Client: Which surface of the target does this nanobody cover? The target is a bleomycin resistance protein from Pseudomonas: MFKLNALVPELIVSDLQHSLYFYCDVLGFRVEYDRPEDQFAFLSFGNSQIMLEQDWHDDSPWRVGPLEPPYGRGINLSIECLDAQALVCALEKAGWPVRRPVEEHWYRSNDRQFGQRNFLVLDPDGYLLRFAEEIGMK

The starting nanobody is: EVQLVESGGGQVETGGSLRLSCQASGSTSSIILMAWFRQRPGKEREFVATILVVPGITTYGSSVKGRFTISRDNAKSTVYLQMNSLKPEDTAVYYCYALGAWGYSWGQGTQVTVSS

Folding the sequences together gives this model.
Amino acid sequence: MFKLNALVPELIVSDLQHSLYFYCDVLGFRVEYDRPEDQFAFLSFGNSQIMLEQDWHDDSPWRVGPLEPPYGRGINLSIECLDAQALVCALEKAGWPVRRPVEEHWYRSNDRQFGQRNFLVLDPDGYLLRFAEEIGMK
Amino acid sequence: EVQLVESGGGQVETGGSLRLSCQASGSTSSIILMAWFRQRPGKEREFVATILVVPGITTYGSSVKGRFTISRDNAKSTVYLQMNSLKPEDTAVYYCYALGAWGYSWGQGTQVTVSS
């Protein structure tokens, strides 16, 4: 039994099987549970959790307006990882291009800086993901 | 970035067949997937079919499953939509779509008209 995070994004996807291939087969996300009859899956990656649900194209309260690809414009998800370069290698082995390769960045947090190795990749619907490997404070 | 050009649209009788083509050019090696969408009169653009370039997984909208087939040329610059058993409700502008590392691209659309 897993513990539900306080915040869990739910992504409407155009094809759940394509999304599961990307997240699970290529990147190693785990399906915690699913409801195939609802075309729904709950995924985890380390301590991160996301939900995927295939678009039903009806008047659902989840659907604020028409969806047109790419989805999720204006949002990106920062997902903690232990080894950013290993994830890029998995994507390259699968033939999945990355939007930005692994780069080292330092960000100010008050009077200190924290460092990350991160890269950017788009999922099958164009949701922007940033995988971030924490590398310290200075 | 990638540019997309559709072709193959036209008029056909109910029960007939039509094959659409979409030629991609530019940085085609960065493509993640290609897809067909359509816009029927007075409706929002809707999903028809998609193909993940690697490993070649295809998926179809429920209204076209079993009648339409998406495929990709082995040279990998062109995607096709074979449309069989066409119905008047398939009348729409069909758009090619590509997603990849640069972002996304849409084609200009090609008209398909299915007469009774």
């Amino acid at each position: 039994m897993f513990k539900l995070n306080a915040l869990v994004p739910e992504l409407i996807v155009s094809d759940l099987q394509h999304s599961l291939y990307f997240y699970c087969d290529v990147l190693g996300f785990r399906v915690e549970y699913d409801r195939p009859e609802d075309q729904f899956a709950f995924l985890s990656f380390g301590n991160s959790q996301i939900m995927l649900e295939q678009d039903w194209h009806d008047d659902s309260p989840w659907r604020v307006g028409p969806l047109e690809p790419p989805y999720g414009r204006g949002i990106n998800l920062s997902i903690e990882c232990l080894d950013a370069q290993a994830l890029v290698c998995a994507l390259e082995k699968a033939g999945w291009p990355v939007r930005r390769p692994v780069e080292e960045h330092w960000y100010r947090s008050n009077d200190r800086q924290f460092g990350q190795r991160n890269f950017l990749v788009l999922d099958p619907d164009g949701y922007l993901l940033r995988f971030a490997e924490e590398i310290g404070m200075k | 970035e990638v540019q997309l050009v559709e072709s193959g649209g036209g008029q056909v009788e109910t029960g007939g067949s039509l094959r659409l083509s979409c030629q991609a050019s530019g940085s085609t090696s960065s493509i993640i997937l290609m897809a067909w969408f359509r816009q029927r009169p007075g409706k929002e653009r809707e999903f028809v079919a998609t193909i993940l370039v690697v490993p070649g997984i295809t998926t179809y909208g429920s209204s076209v499953k079993g009648r339409f087939t998406i495929s990709r040329d082995n040279a990998k610059s062109t995607v096709y939509l074979q449309m069989n058993s066409l119905k008047p409700e398939d009348t729409a502008v069909y758009y090619c779509y590509a997603l990849g590392a640069w972002g996304y691209s849409w084609g200009q659309g090609t008209q398909v008209t299915v007469s009774s």

Consultant: It covers a helix bearing the target's His18 and Tyr21, a proline-rich loop around Pro69, and patches around Trp96 and Pro124. Numbering runs sequentially along each chain, without an antibody scheme. None of these binders has been made or tested; structures and binding effects alike are predictions.

Client: Would changing the binder's leucine 33 to glycine make a stronger or a weaker candidate?

Consultant: Much weaker, by prediction. Leu33, in CDR1, only grazes the target's Pro124, yet the mutant has no reliable binding pose. The leucine may support the binder's own loop, which glycine would loosen.

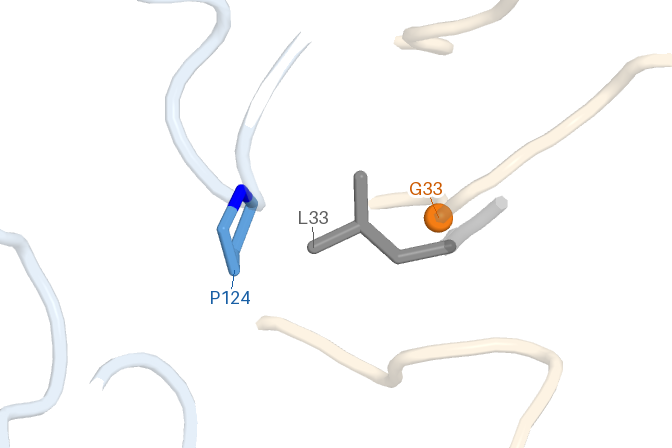
Leucine 33 to glycine near Pro124, with the old side chain gray, the new orange and target residues blue. Here and below, any dashes link polar atoms that lie close in one sampled model; the description keeps to bonds found in a majority of the models.

Client: What's the verdict on isoleucine 57 to alanine?

Consultant: Favourable: predicted binding improves, and this becomes the current lead. In CDR2, Ile57 packs against the target's His18 and Tyr21 and makes a backbone hydrogen bond to His18. Alanine keeps only the His18 packing, so the contacts don't explain the gain.

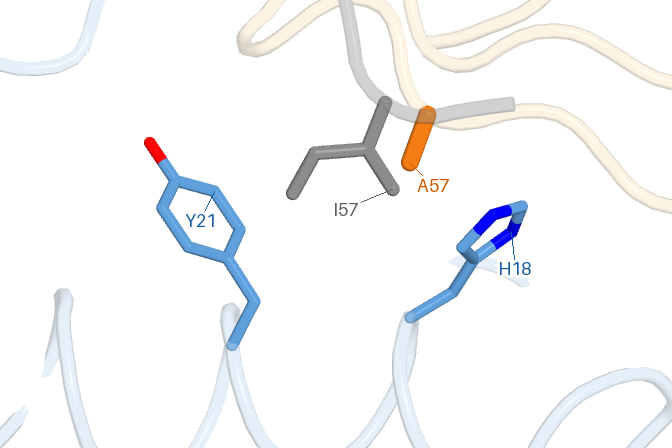
Isoleucine 57 to alanine, with the target's His18 and Tyr21.

Client: What does valine 54 to leucine do to binding?

Consultant: Decline, as modelled. This CDR2 residue shifts from the target's Ala94 to Gly95, while the binder's Leu52 picks up Tyr21. The longer side chain may fit this spot less neatly. Valine stays.

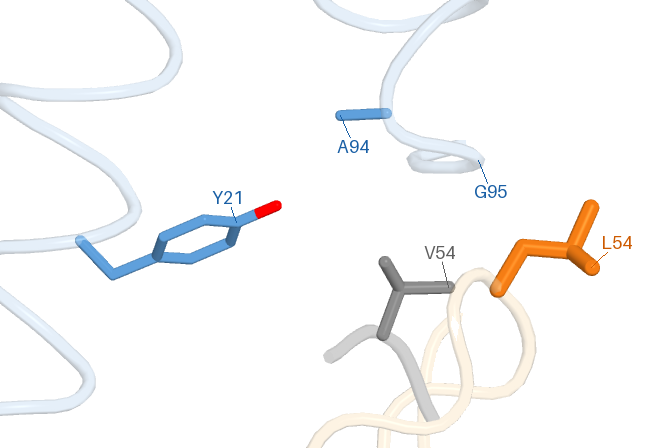
Valine 54 to leucine, with the target's Tyr21, Ala94 and Gly95.

Client: Briefly, how does proline 55 to phenylalanine change binding?

Consultant: It sharply erodes predicted binding. Pro55 in CDR2 rests against the target's Tyr21, whereas the mutant finds no convincing pose. Aromatic rings can stack, but this bulky, rigid one may not fit.

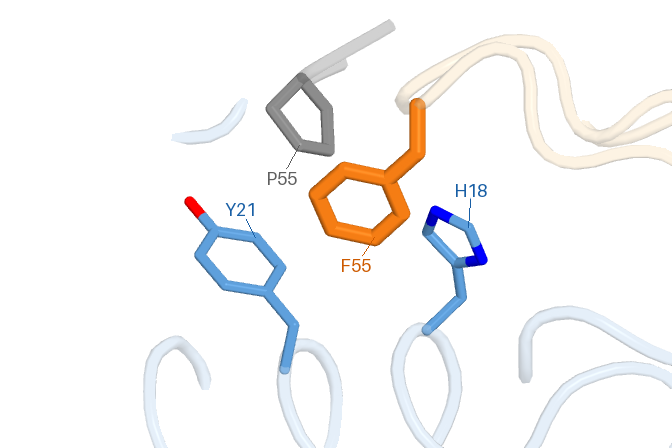
Proline 55 to phenylalanine, with the target's His18 and Tyr21.

Client: Is the tyrosine 104 to leucine mutant stronger or weaker?

Consultant: Weaker, the prediction suggests. Tyr104 in CDR3 lies against the target's Pro70. Leucine reaches both Pro69 and Pro70, but the binder's Leu99 loses the target's Gly126. A flat aromatic face probably suits proline better than a branched chain does.

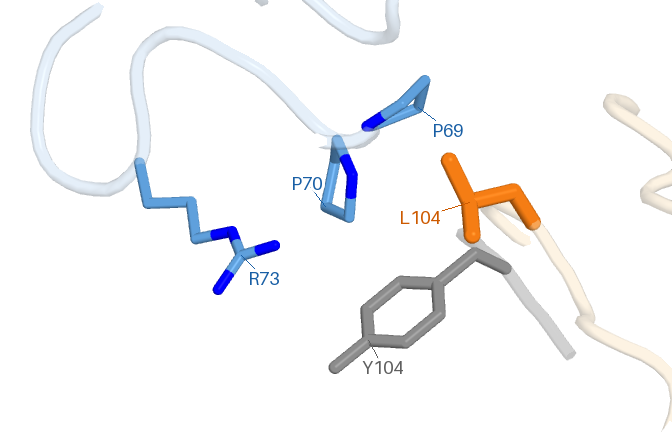
Tyrosine 104 to leucine, with the target's Pro69, Pro70 and Arg73.

Client: Your verdict on tyrosine 97 to histidine?

Consultant: Unfavourable, with weaker computed binding. Either ring at this CDR3 position meets the target's Pro69, and the binder's Thr50 and Leu52 even gain contacts with His18 and Tyr21, respectively. Something specific to tyrosine seems to matter, though the contacts don't reveal what.

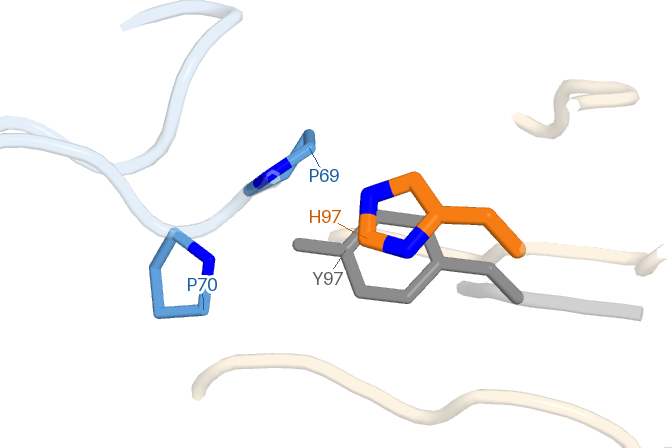
Tyrosine 97 to histidine, with the target's Pro69 and Pro70.

Client: A verdict on proline 55 to lysine?

Consultant: Improvement, in the model. Lysine keeps the contact with the target's Tyr21, and the binder's neighbouring Val54 now packs against Gly95 and Trp96. Unlike phenylalanine, lysine is slender and flexible, so it may lie along the ring with its charge in water while CDR2 settles. This mutant is now the current lead.

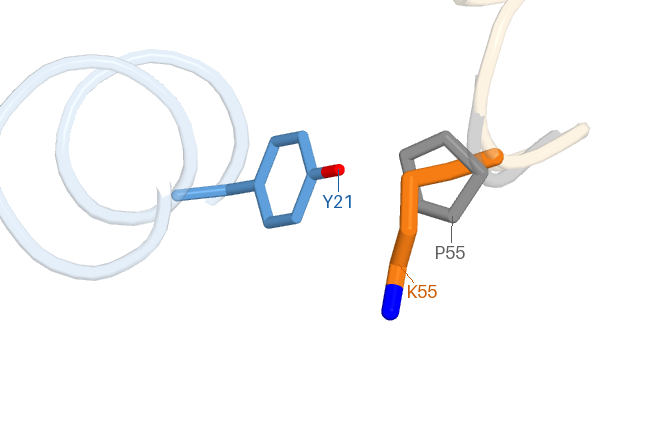
Proline 55 to lysine, with the target's Tyr21.

Client: What does leucine 99 to tryptophan do?

Consultant: It severely erodes expected binding. Leu99 in CDR3 nestles against the target's Pro124, Asp125 and Gly126. With tryptophan there is no dependable pose, probably because the double ring is too big for that space.

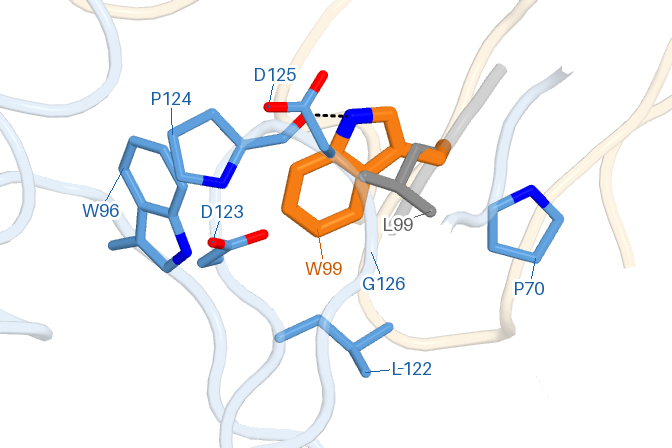
Leucine 99 to tryptophan, with target residues including Pro124, Asp125 and Gly126.

Client: Would alanine 57 to proline, together with alanine 101 to valine, be stronger or weaker?

Consultant: Weaker, it seems from the prediction. Ala57 only brushes the target's His18; proline adds a backbone hydrogen bond there and packs against His18 and Tyr21. In CDR3, valine keeps alanine's Pro97 contact and backbone bond to the target's Arg99, and adds packing on that arginine. However, the binder's Lys55 loses Tyr21, its Leu99 loses Asp125, and its Trp102 trades a backbone bond to Arg99 for packing. This pair alone can't apportion the blame.

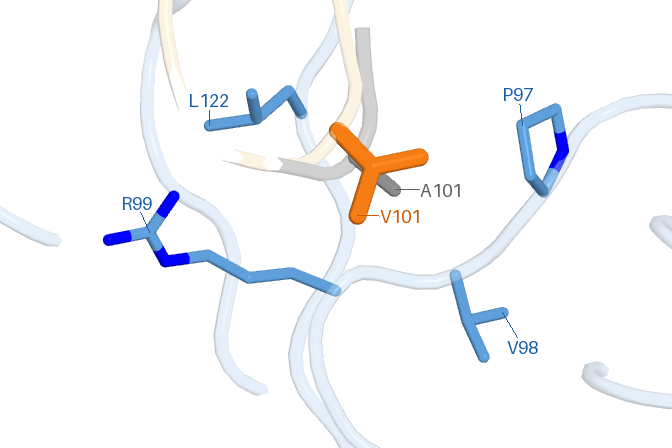
Alanine 101 to valine, with the target's Pro97, Val98, Arg99 and Leu122.

Client: What's the verdict on glycine 100 to serine with tryptophan 102 to tyrosine?

Consultant: Favourable: modelled binding improves, and both CDR3 mutations enter the current lead. Serine, like glycine, hardly reaches the target's Leu122. Tyrosine keeps the backbone hydrogen bond to the target's Arg99 and also packs against it. Aromatic rings often pair well with arginine, but neither mutation can be credited separately.

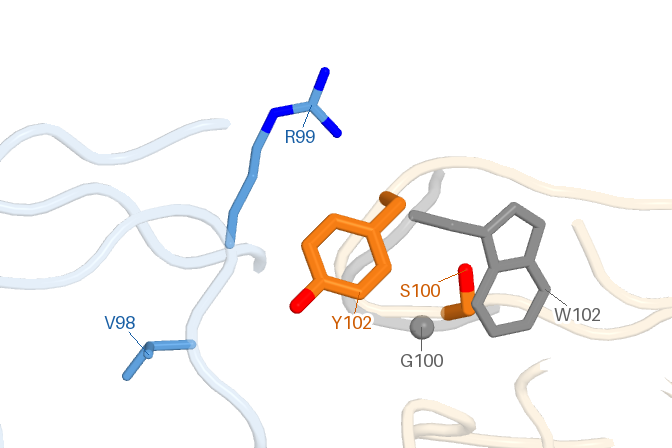
Tryptophan 102 to tyrosine and glycine 100 to serine, with the target's Val98 and Arg99.

Client: Sum up serine 30 to aspartate plus alanine 101 to valine.

Consultant: Decline, and a steep one by prediction. Ser30 in CDR1 skims the target's Pro97, while aspartate makes no lasting contact. Valine again adds packing on the target's Arg99. Despite gains elsewhere, including a salt bridge from the binder's Glu44 to Arg63, the binder's Ile32 loses Leu122, Val54 loses Trp96, and Thr59 loses its hydrogen bond to His18. The whole binder may be shifting.

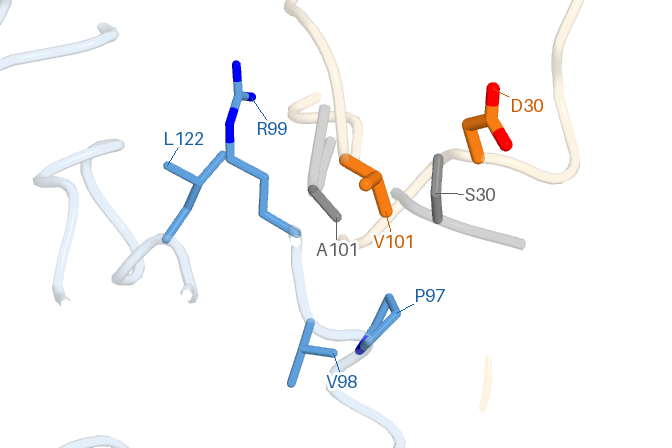
Alanine 101 to valine and serine 30 to aspartate, with the target's Pro97, Val98, Arg99 and Leu122.

Client: How does alanine 101 to valine change binding on its own?

Consultant: It greatly erodes computed binding. Valine retains the target's Pro97 and the backbone bond to Arg99, and adds Val98, but the binder's Tyr102 loses both its bond and its packing with Arg99. The branched side chain probably displaces its neighbour. It could account for the preceding decline, leaving aspartate's role unknown.

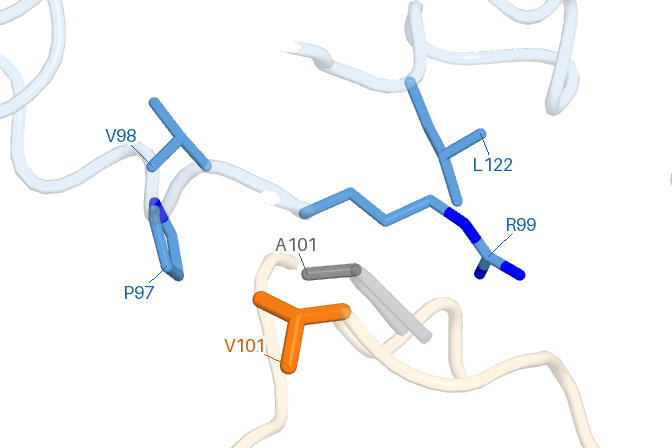
Alanine 101 to valine, with the target's Pro97, Val98, Arg99 and Leu122.

Client: Is leucine 52 to isoleucine a stronger or a weaker candidate?

Consultant: Weaker, as predicted. Leu52 in CDR2 spans the target's His18 and Trp96. Isoleucine keeps only His18, and the binder's Ile32 loses Leu122. Branching closer to the backbone may suit this gap less well.

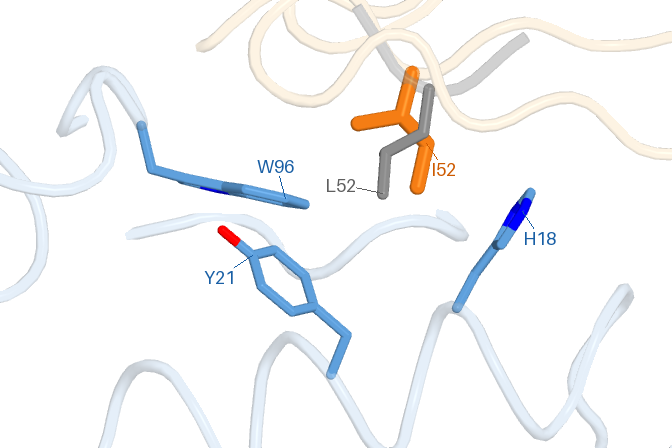
Leucine 52 to isoleucine, with the target's His18, Tyr21 and Trp96.

Client: And the verdict on leucine 52 to isoleucine with tyrosine 104 to tryptophan?

Consultant: Unfavourable, with weaker expected binding than the current lead. Here isoleucine holds both His18 and Trp96 on the target, so losing Trp96 can't be the whole explanation. Tryptophan meets the target's Pro70 as tyrosine does, and the binder's Ile32 again loses Leu122. Tryptophan's own effect remains unclear.

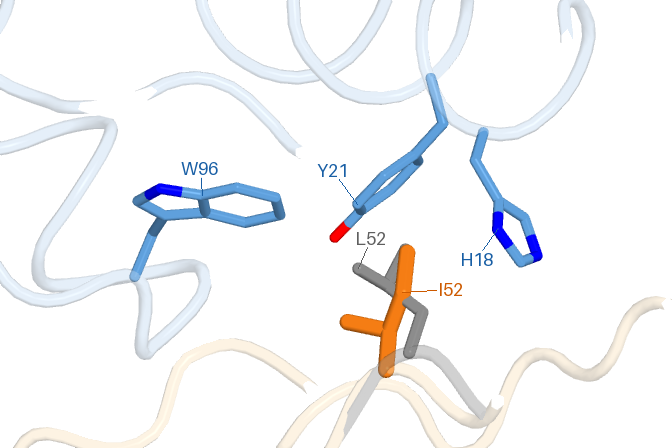
Leucine 52 to isoleucine, with the target's His18, Tyr21 and Trp96.

Client: A verdict on alanine 57 to proline alone?

Consultant: Decline, a large one in the model. Proline swaps a faint touch on the target's His18 for packing on Tyr21. The binder gains some contacts elsewhere, but its Lys55 loses Tyr21, Thr59 loses the His18 hydrogen bond, and Ile32 loses Leu122. Lys55 lets go in both mutants carrying this proline, suggesting that the rigid ring reshapes CDR2.

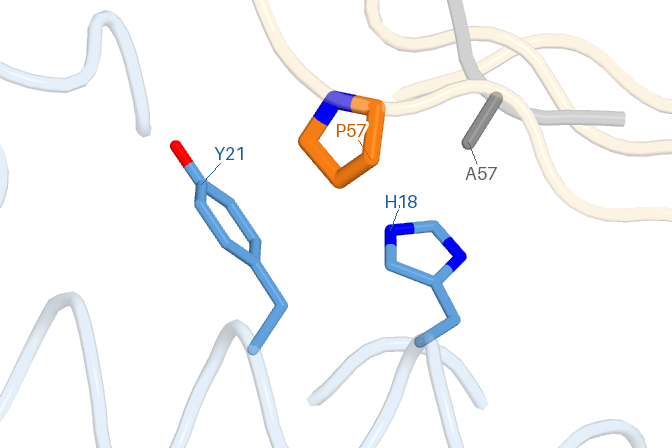
Alanine 57 to proline, with the target's His18 and Tyr21.

Client: Briefly, how does glycine 103 to proline affect binding?

Consultant: It erodes predicted binding badly. Gly103 in CDR3 scarcely touches the target's Arg99, and proline has no persistent contact. The binder's Tyr102 stops packing on Arg99, and Thr59 loses its bond to His18. The loop may need a backbone shape that proline forbids.

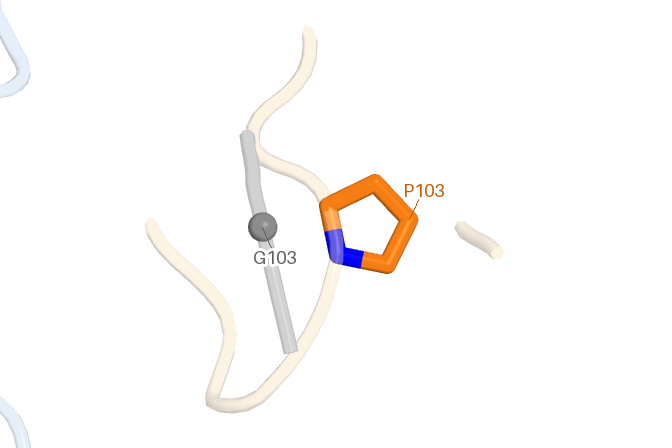
Glycine 103 to proline, with no target residue close enough to be drawn.

Client: Would tyrosine 97 to phenylalanine be stronger or weaker?

Consultant: Far weaker, by prediction. The ring still meets the target's Pro69; the binder's Glu44 gains a salt bridge to Arg63, while its Ile32 loses Leu122. Since histidine also falls short, tyrosine's hydroxyl may matter, although no hydrogen bond from it to the target appears.

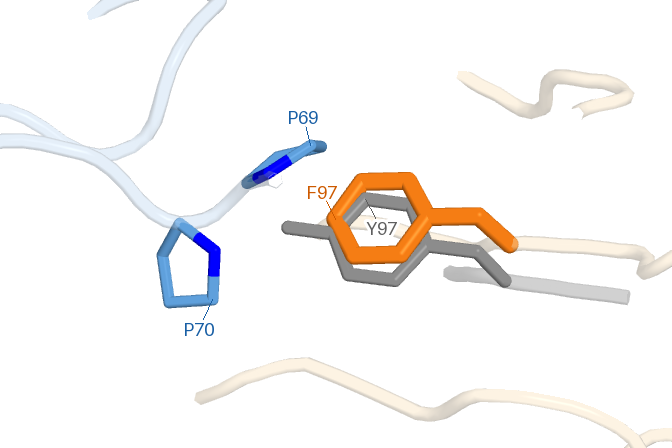
Tyrosine 97 to phenylalanine, with the target's Pro69 and Pro70.

Client: Which design comes out best overall?

Consultant: The one carrying proline 55 to lysine, isoleucine 57 to alanine, glycine 100 to serine and tryptophan 102 to tyrosine. It is predicted to bind far better than the start, with moderate confidence in the modelled interface. Its sequence is: EVQLVESGGGQVETGGSLRLSCQASGSTSSIILMAWFRQRPGKEREFVATILVVKGATTYGSSVKGRFTISRDNAKSTVYLQMNSLKPEDTAVYYCYALSAYGYSWGQGTQVTVSS

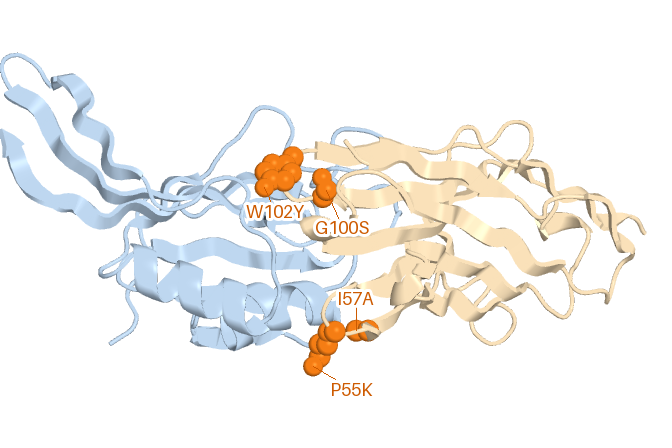
The whole final complex, with the target pale blue, the binder pale orange and side chains differing from the start as orange spheres.

Client: So what does this target want from a binder?

Consultant: The predictions favour aromatic rings against its proline-rich loop: the binder's Phe37, Tyr97 and Trp106 on Pro69, and Tyr104 on Pro70. Position 97 prefers tyrosine specifically. Nearby, the binder's Arg45 forms a salt bridge with the target's Glu68.

Around the target's His18, Tyr21 and Trp96, they favour nonpolar Ile32, Leu52 and Val54 on the binder, with flexible Lys55, small Ala57, and Thr59 hydrogen bonding to Asp15 and His18. In CDR3, they favour Leu99 against the target's Pro124 to Gly126, and small Ala101 with aromatic Tyr102, alongside Ser100, making backbone bonds to the target's Arg99.

They disfavour extra bulk at binder positions 54, 99 and 101, phenylalanine at 55, isoleucine at 52, proline at 57 or 103, and glycine at 33. Added contacts alone are a poor guide, because a mutation that gains one often costs its neighbours theirs.